# Minibinder design against an Alteromonadaceae NADH-quinone reductase

The target is an NADH-quinone reductase from the Alteromonadaceae, and the sequence used here may be just one domain of it. The binder is a helical minibinder of 91 residues. All structures are predictions, and the binding outcomes are computed from their interfaces, not measured.

Target sequence: MNKFYFRDIENDPVVINYLEVQSFEMNVYLVLICIGQRSGLVYDNEDKPMRFYSAGQIRELFAHCHVEKSVMKHDTPYDEMIGNPPKASHSVALPFTMALPY

Starting binder: GPSPEELLNYYKGKEDLDPDELLLGIVQYLLRVEPGFKDFIESLVAQGLNAEQIIVKILNKYWDKFPDSFKKFFYELAKKFKFLREYFANQ

The two are predicted to dock like this:
């Protein structure tokens, strides 16, 4: 499992093969990326998964990168988060557009 | 997961709502309440449609099954989204 610190990406025009926006809560997103063979969540400077608060924010913060494929997934059922046995995945990868509207 | 009312209240207050976020909310709701929706939405994604196109397909199939409060939500969203204004103008 890789960790990708946003500070390391922030100033580097990285090619991101796959970007996945994960809806964690109603207004909170996490971002998983794949660069070559490495995949993992984007982390903040406090060594925590970086939280994003809108699709627009994500597009702006990654605008300097070249993203080959991007999707949005709905959150994991709460029961799995509190230690109940995993159920079959019901997550659907929806289209997510990286292009800025301006 | 959030109720239809909670989703409605969240999106009514969101200043920068976009179609990708709108689609996410619709999908989260319908996956909870409509049997067979998962197969339907997966087929649409496999077609390479964008969020607006997928939303239109969802409305075509599921509109009559939405509670009145959810229908009212879409009428309010038509004030923000041209593709929804066009959709309802053609019904």
């Amino acid at each position: 499992m890789n960790k990708f610190y946003f500070r390391d990406i922030e100033n580097d025009p990285v090619v991101i093969n796959y970007l996945e926006v994960q809806s964690f809560e109603m207004n909170v997103y996490l971002v998983l990326i794949c660069i070559g063979q490495r995949s993992g969540l984007v982390y903040d400077n406090e060594d925590k998964p970086m939280r994003f608060y809108s699709a627009g924010q994500i597009r702006e913060l990654f605008a300097h990168c070249h993203v080959e494929k991007s999707v949005m997934k709905h959150d994991t059922p709460y029961d799995e988060m509190i230690g109940n046995p995993p159920k079959a995945s019901h997550s659907v990868a929806l289209p997510f557009t990286m292009a800025l509207p301006y | 997961g959030p109720s239809p009312e909670e989703l409605l209240n969240y999106y009514k207050g969101k200043e920068d709502l976009d179609p990708d976020e709108l689609l996410l909310g619709i999908v989260q709701y319908l996956l909870r309440v409509e049997p067979g929706f998962k197969d339907f939405i997966e087929s649409l994604v496999a077609q390479g449609l964008n969020a607006e196109q997928i939303i239109v397909k969802i409305l075509n199939k599921y509109w009559d099954k939405f509670p009145d409060s959810f229908k009212k939500f879409f009428y309010e969203l038509a004030k923000k989204f041209k593709f929804l204004r066009e959709y309802f103008a053609n019904q």

The site combines a largely nonpolar strand surface (target M72, H74, V92 and L94, with P95 and F96 just beyond) with loop residues M26, N27 and Y29 and helical residues A55 and R59. Binder helix 2 lies across this site, helix 1 reaches the M26 loop, and helices 3 and 4 meet the stretch from H90 to P95.

Each variant is built from, and compared with, the parent sequence, meaning the best design up to that point. Replacements are always in the binder, and target residues are marked as such.

## 1. L7F+E21S

L7, in helix 1, has no steady contact with the target. E21, in helix 2, hydrogen-bonds to target Y29 and the backbone of target A55, and also rests against A55.

According to the structural model, L7F+E21S decreases binding, so the parent stays. F7 finds no steady partner, while S21 only grazes target Y29, A55 and M72. Serine is probably too short to make the glutamate's hydrogen bonds, though L7F may share the blame.

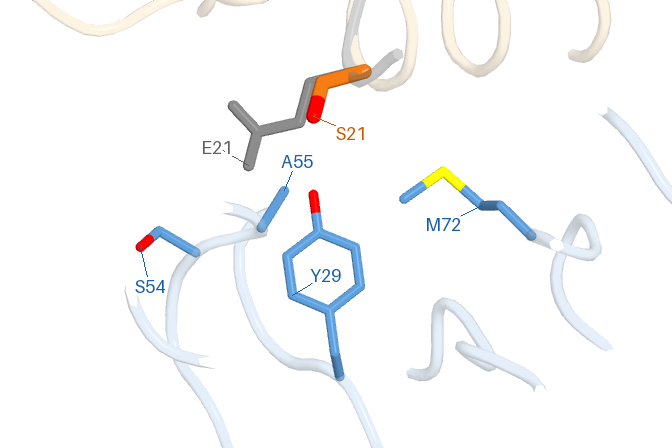
E21S near target Y29, S54, A55 and M72, with the old side chain in gray, the new one in orange and target residues in blue. These views use one predicted model apiece and draw its polar contacts as dashes; only those that persist from model to model count as bonds in the text.

## 2. D18L+L31M

D18, in the loop before helix 2, forms a salt bridge with target R59. L31, in helix 2, sits against target H74.

With these replacements, the binder's predicted grip loosens sharply, and both are dropped. L18 meets target P101 but cannot pair with the arginine, and M31 keeps H74 while adding target V92. The extra nonpolar contact seems a poor trade for the salt bridge.

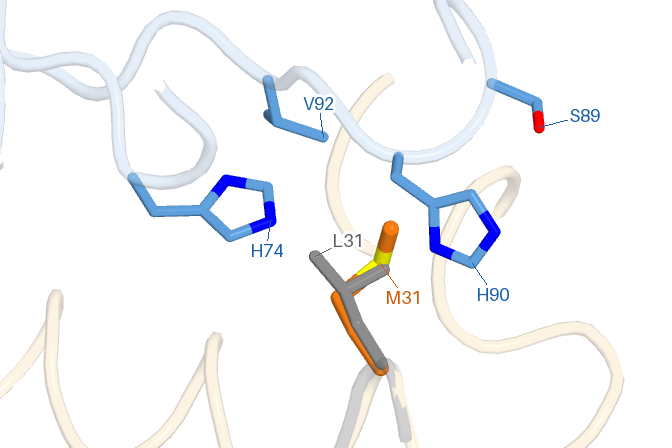
L31M beside target H74, S89, H90 and V92.

## 3. D18E+E21N

This variant changes both the aspartate paired with target R59 and the glutamate bonded to target Y29 and A55.

Judged on the prediction, D18E+E21N looks like a long step backward, and the parent is kept. E18 preserves the salt bridge, but N21 makes neither hydrogen bond. Binder P2, L23 and L31 also lose contacts. The shorter, neutral residue at 21 is the likelier cause.

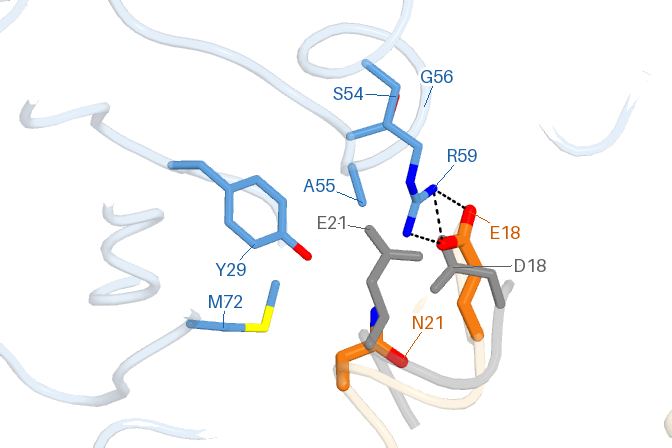
E21N and D18E with target Y29, A55, R59 and M72.

## 4. D20S+I54T

D20, in helix 2, pairs with target R59, leans on F96 and hydrogen-bonds to the T97 backbone. I54, in helix 4, contacts target P95.

With D20S+I54T in place, the binder is expected to bind about as before, and the parent is unchanged. S20 gives up the salt bridge but touches target M72 and F96 and bonds to the P95 backbone, while T54 only brushes P95. The new backbone bond may compensate, and binder D18 still pairs with R59.

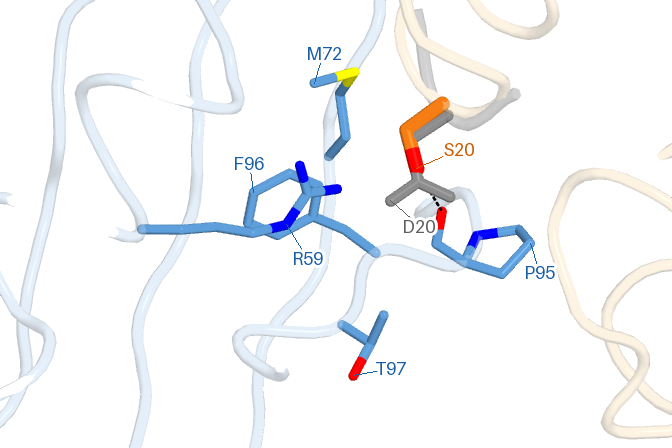
D20S among target R59, M72, P95, F96 and T97.

## 5. E21N+L24M

E21 holds target Y29 and A55, and L24, a turn further along helix 2, lies on target M72 and H74.

In the E21N+L24M variant, modelled recognition of the target is far poorer, so it is discarded. M24 extends to target K73 and L94, but N21 again loses the hydrogen bonds, and binder P2 and Y10 lose contacts with the target's M26 loop. Both variants containing N21 fare badly, which suggests that asparagine cannot stand in for glutamate here.

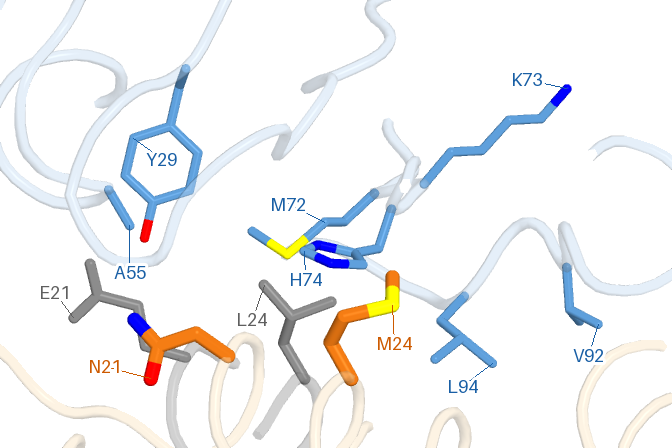
L24M and E21N with target Y29, A55, M72, K73, H74 and L94.

## 6. Q28S+K38N

Q28, in helix 2, touches target H74 and hydrogen-bonds to D75. K38, in helix 3, lies along target H90 and V92.

According to the structural model, Q28S+K38N leaves binding roughly unaffected, and the parent stands. Both shorter side chains nearly lose touch with the target. The original contacts, including the bond to D75, apparently contribute little.

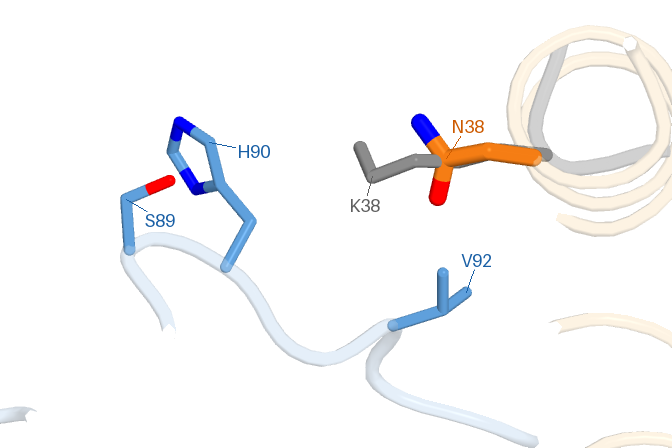
K38N next to target S89, H90 and V92.

## 7. D18N+L24F

D18 supplies a negative charge to target R59, and L24 rests on target M72 and H74.

The pair greatly loosens the predicted grip and is not kept. The model cannot place this binder with confidence, so there are no new contacts to interpret. Losing the charge could matter, as could forcing a rigid ring into the leucine's space.

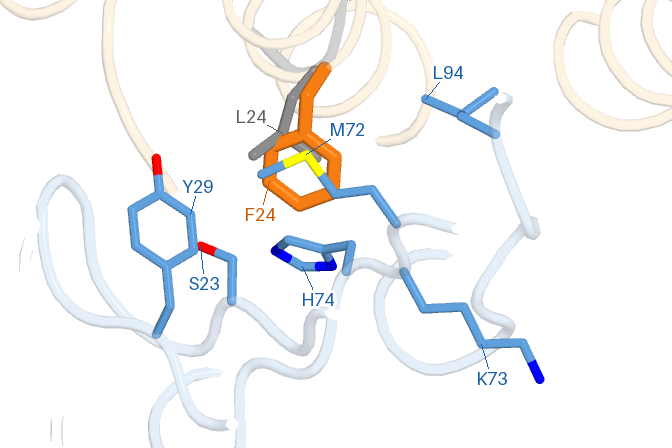
L24F with target S23, Y29, M72, H74 and L94.

## 8. Q28M+Y29F

Q28 contacts target H74 and D75. Its neighbour in helix 2, the binder's own Y29, has no steady target contact.

Going by the model, Q28M+Y29F looks like an improvement, and it becomes the parent sequence. M28 trades the D75 hydrogen bond for contact with target M26 while keeping H74. Binder L24 gains target S23, although L31 leaves H74 and I41 leaves V92. A flexible nonpolar side chain plausibly suits the space between M26 and H74. F29 still has no steady contact but could act through the binder's fold, so neither replacement gets sole credit.

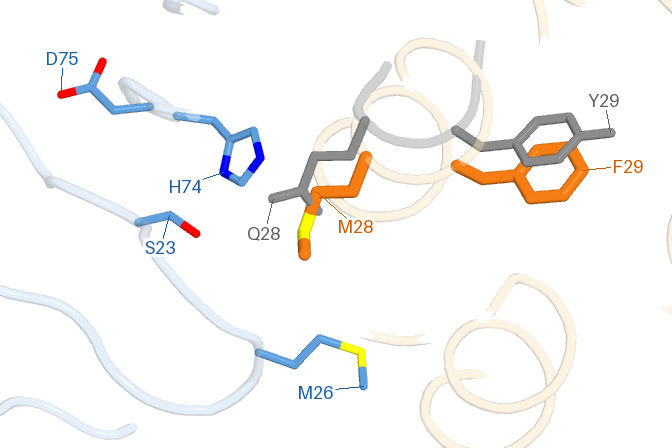
Q28M and Y29F near target S23, M26, H74 and D75.

## 9. E21I+L23M

E21 retains its hydrogen bonds to target Y29 and A55 in the new parent. L23, also in helix 2, sits on target L94 and P95.

Carrying E21I+L23M, the binder is predicted to bind more loosely, and the parent stays. M23 keeps the leucine's partners. I21 touches target Y29, A55 and M72 but cannot hydrogen-bond through its side chain, and binder M28 slips off target M26. Nonpolar contact alone seems insufficient at position 21.

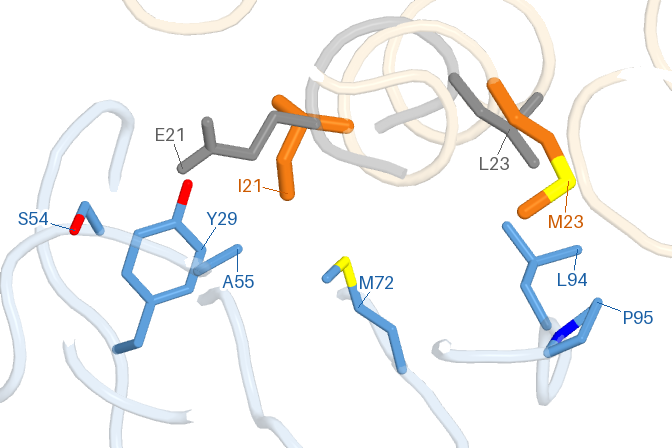
E21I and L23M with target Y29, A55, M72, L94 and P95.

## 10. L23S+L24P

L23 covers target L94 and P95, while L24 now contacts target S23, Y29, M72 and H74.

In this variant, predicted recognition falls far below the parent's, and both replacements are dropped. S23 of the binder bonds to target H74 instead of covering L94 and P95, and P24 keeps only M72 and H74. Binder M28 loses its contacts, and D20 its backbone bond. Removing both leucines strips away nonpolar surface, and proline may also distort the helix.

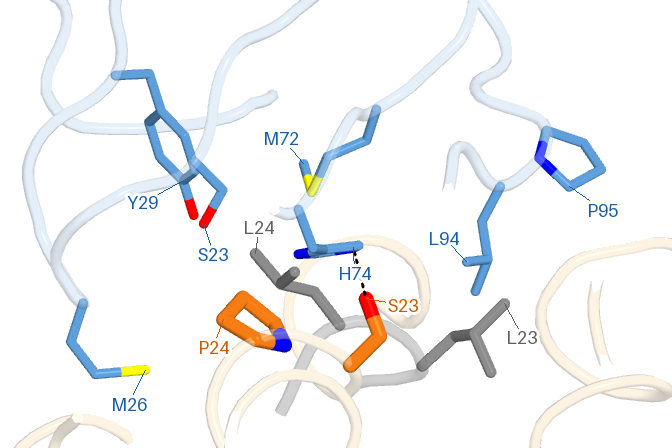
L24P and L23S with target M26, Y29, M72, H74, L94 and P95.

## 11. L7F+L23Y

In this parent, L7 touches target M26, and L23 lies on target L94 and P95.

According to the structural model, L7F+L23Y strongly decreases binding, so the parent is retained. F7 hardly reaches M26. Y23 keeps the leucine's partners, but binder I41 and V45 both lose target L94. The bulky ring may push helix 3 away from the strand.

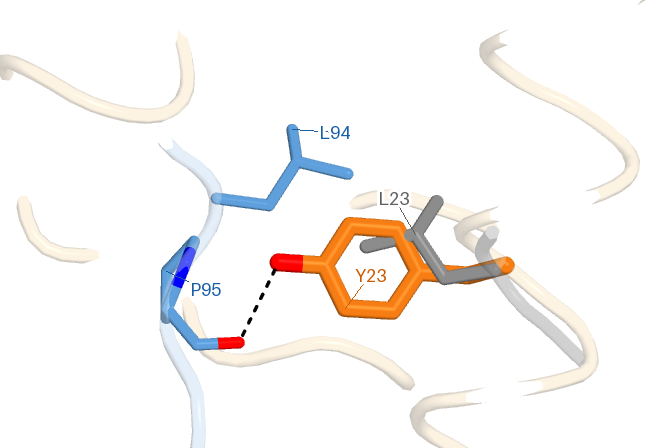
L23Y against target L94 and P95.

## 12. E21Q+K38E

E21 bonds to target Y29 and the A55 backbone, and K38 lies against target S89 and V92.

These replacements loosen the computed grip considerably, and neither goes forward. Q21 keeps both hydrogen bonds, so their loss cannot be the explanation. E38 only skims target V92, and binder V45 loses target L94. The missing charge at 21 or the reversed charge at 38 may be responsible, but the contacts do not settle it.

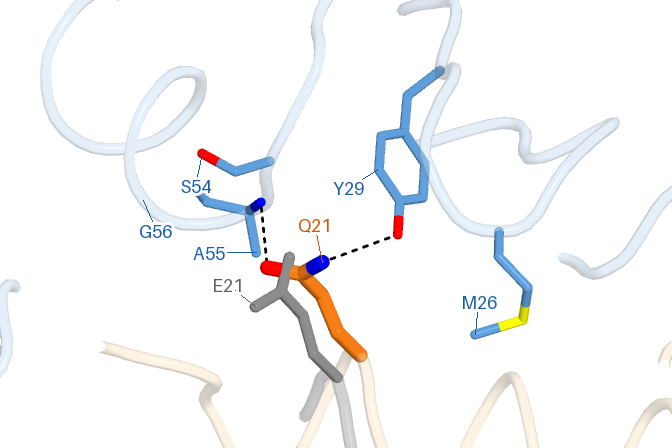
E21Q beside target M26, Y29, S54 and A55.

## 13. E6K+L24M

E6, in helix 1, just brushes target M26. L24 contacts target S23, Y29, M72 and H74.

On the prediction, E6K+L24M looks like a step backward, and the parent stays. K6 has no steady contact. M24 swaps target S23 and Y29 for K73 and L94, and binder M28 loses target M26. As in variant 5, methionine reaches further along the strands, which may fit less well than the compact leucine.

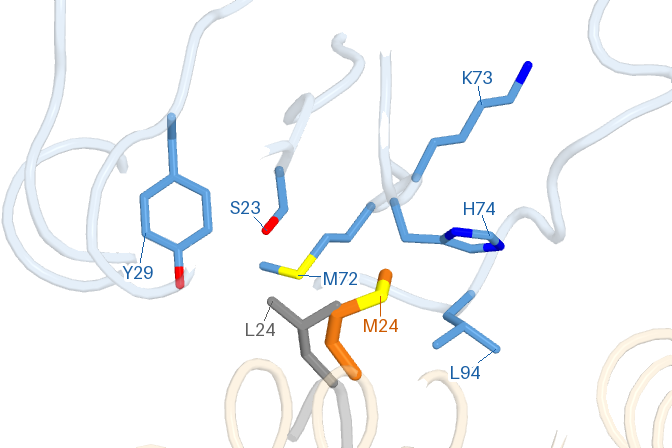
L24M among target S23, Y29, M72, K73, H74 and L94.

## 14. E42K+L49I

E42, in helix 3, lightly touches target S91 and V92. L49, in the following loop, lightly touches target P95.

With E42K+L49I, the binder is expected to bind more loosely, so the variant is set aside. K42 has no steady contact, and I49 remains marginal. Binder L31 regains target H74, but L24 loses S23 and M28 loses M26. The effect may be indirect, since the replaced residues' own contacts explain little.

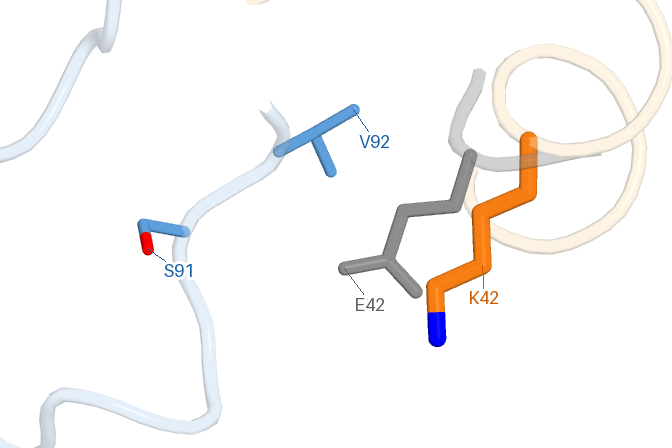
E42K near target S91 and V92.

## 15. G1L+I41W

G1, at the N-terminus, has only glancing contact with target E80. I41, in helix 3, rests on target L94.

Predicted recognition in the G1L+I41W variant is much poorer, and the parent is kept. No reliable bound arrangement emerges. Tryptophan may be too large for the space beside target L94, though its effect is not separated from that of G1L.

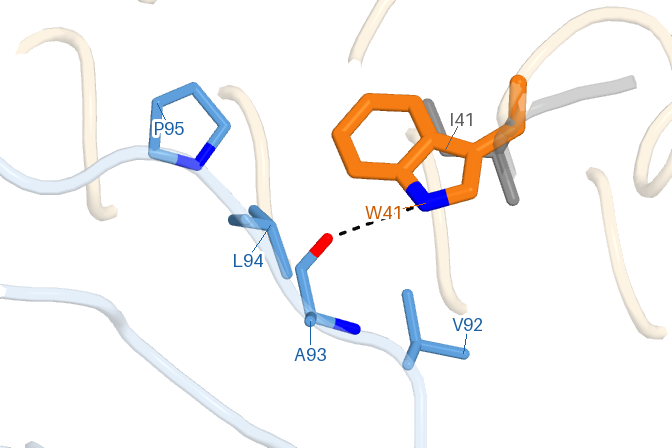
I41W with target V92, A93, L94 and P95.

## 16. L7I+Y75R

L7 contacts target M26, while Y75, in helix 5, has no steady target contact.

According to the structural model, L7I+Y75R increases binding, and it becomes the parent sequence. I7 still contacts M26, and R75 likewise makes no steady contact, so the contacts do not explain the gain. Isoleucine may sit better against the methionine, or arginine may help through the binder's fold or overall charge.

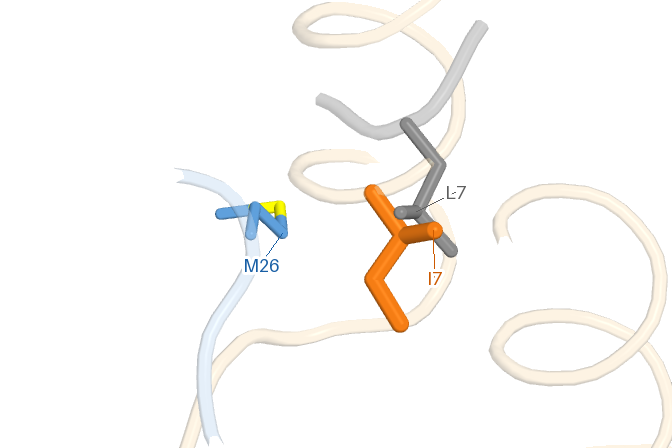
L7I beside target M26.

## 17. E21M+I54A

E21 now rests against target S54 and A55 as well as making its hydrogen bonds. I54 contacts target P95.

The predicted grip loosens with E21M+I54A, and the parent stays. M21 touches target Y29 and A55 without bonding to them, and the binder's A54 no longer reaches P95. Binder K14 also loses a hydrogen bond to the target Y53 backbone, and L31 loses V92. As with isoleucine, a nonpolar residue at 21 is the main suspect, although shortening I54 may add to the loss.

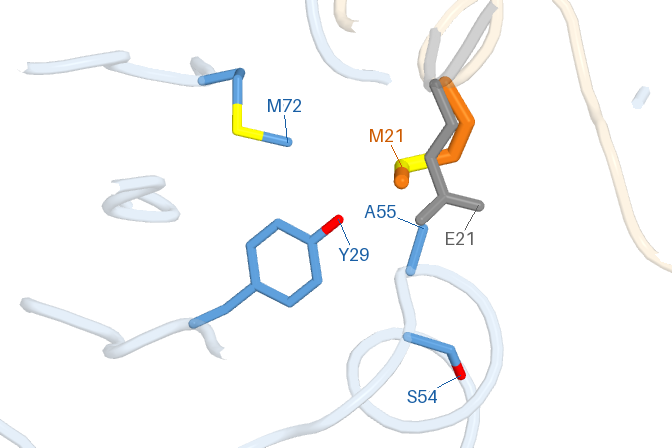
E21M with target Y29, S54, A55 and M72.

## 18. L23G+E52Q

L23 covers target L94 and P95, and E52, in helix 4, has no steady target contact.

In the model, L23G+E52Q looks like a major step backward, and it is dropped. Q52 stays out of contact, G23 scarcely meets target L94, and binder E21 and L24 lose some of their contacts. Glycine probably leaves a gap and makes helix 2 less stable.

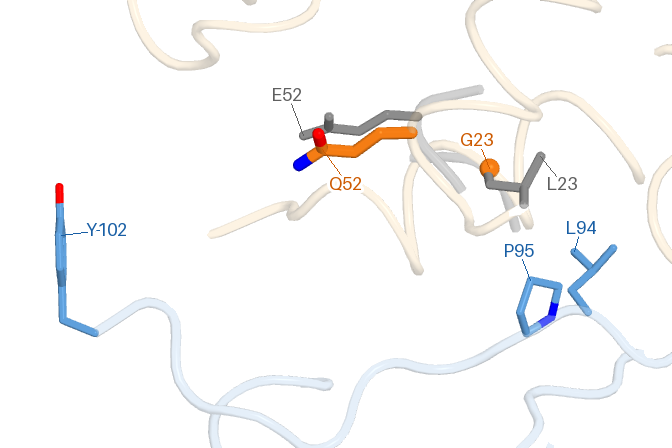
L23G and E52Q with target L94, P95 and Y102.

## What the target wants from a binder

The best design is variant 16, which carries L7I+Q28M+Y29F+Y75R relative to the start. It is predicted to bind much better than the starting binder, and its interface is modelled with confidence.

Final binder: GPSPEEILNYYKGKEDLDPDELLLGIVMFLLRVEPGFKDFIESLVAQGLNAEQIIVKILNKYWDKFPDSFKKFFRELAKKFKFLREYFANQ

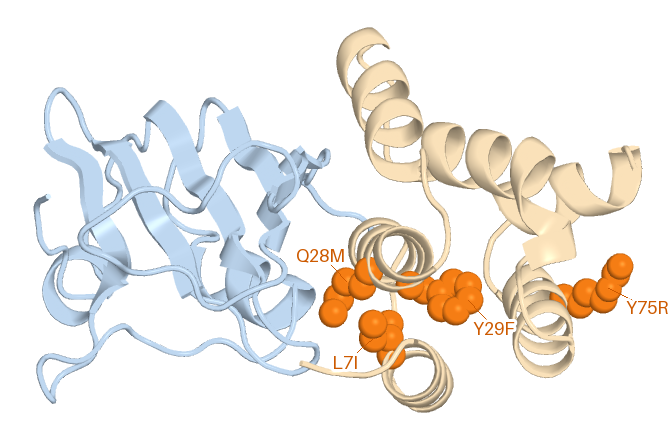
The final complex, with the target in pale blue, the binder in pale orange and side chains that differ from the start as orange spheres.

The predictions favor an interface centred on helix 2, with acidic residues at its start. Glutamate at 21 bonds to target Y29 and the A55 backbone, and every variant replacing it fares worse, even the one with glutamine. Aspartate at 18 pairs with target R59 and also looks worth keeping. D20 appears more tolerant, since a variant with serine there holds level.

Beside these, the predictions favor medium-sized aliphatic side chains: L23 on target L94 and P95, L24 on target M72 and H74, and I41 on target L94. Around target M26 they favor I7 and M28, which arrive together with R75 and F29 respectively. Because every replacement is tested in a pair, each single-position preference is an inference.

The predictions argue against aromatic rings at 7, 23, 24 and 41, glycine or serine at 23, and proline or methionine at 24. Charge reversals at 6, 38 and 42 also appear only in variants predicted to bind more weakly. Extra nonpolar contact does not appear to make up for lost polar interactions at 18 and 21.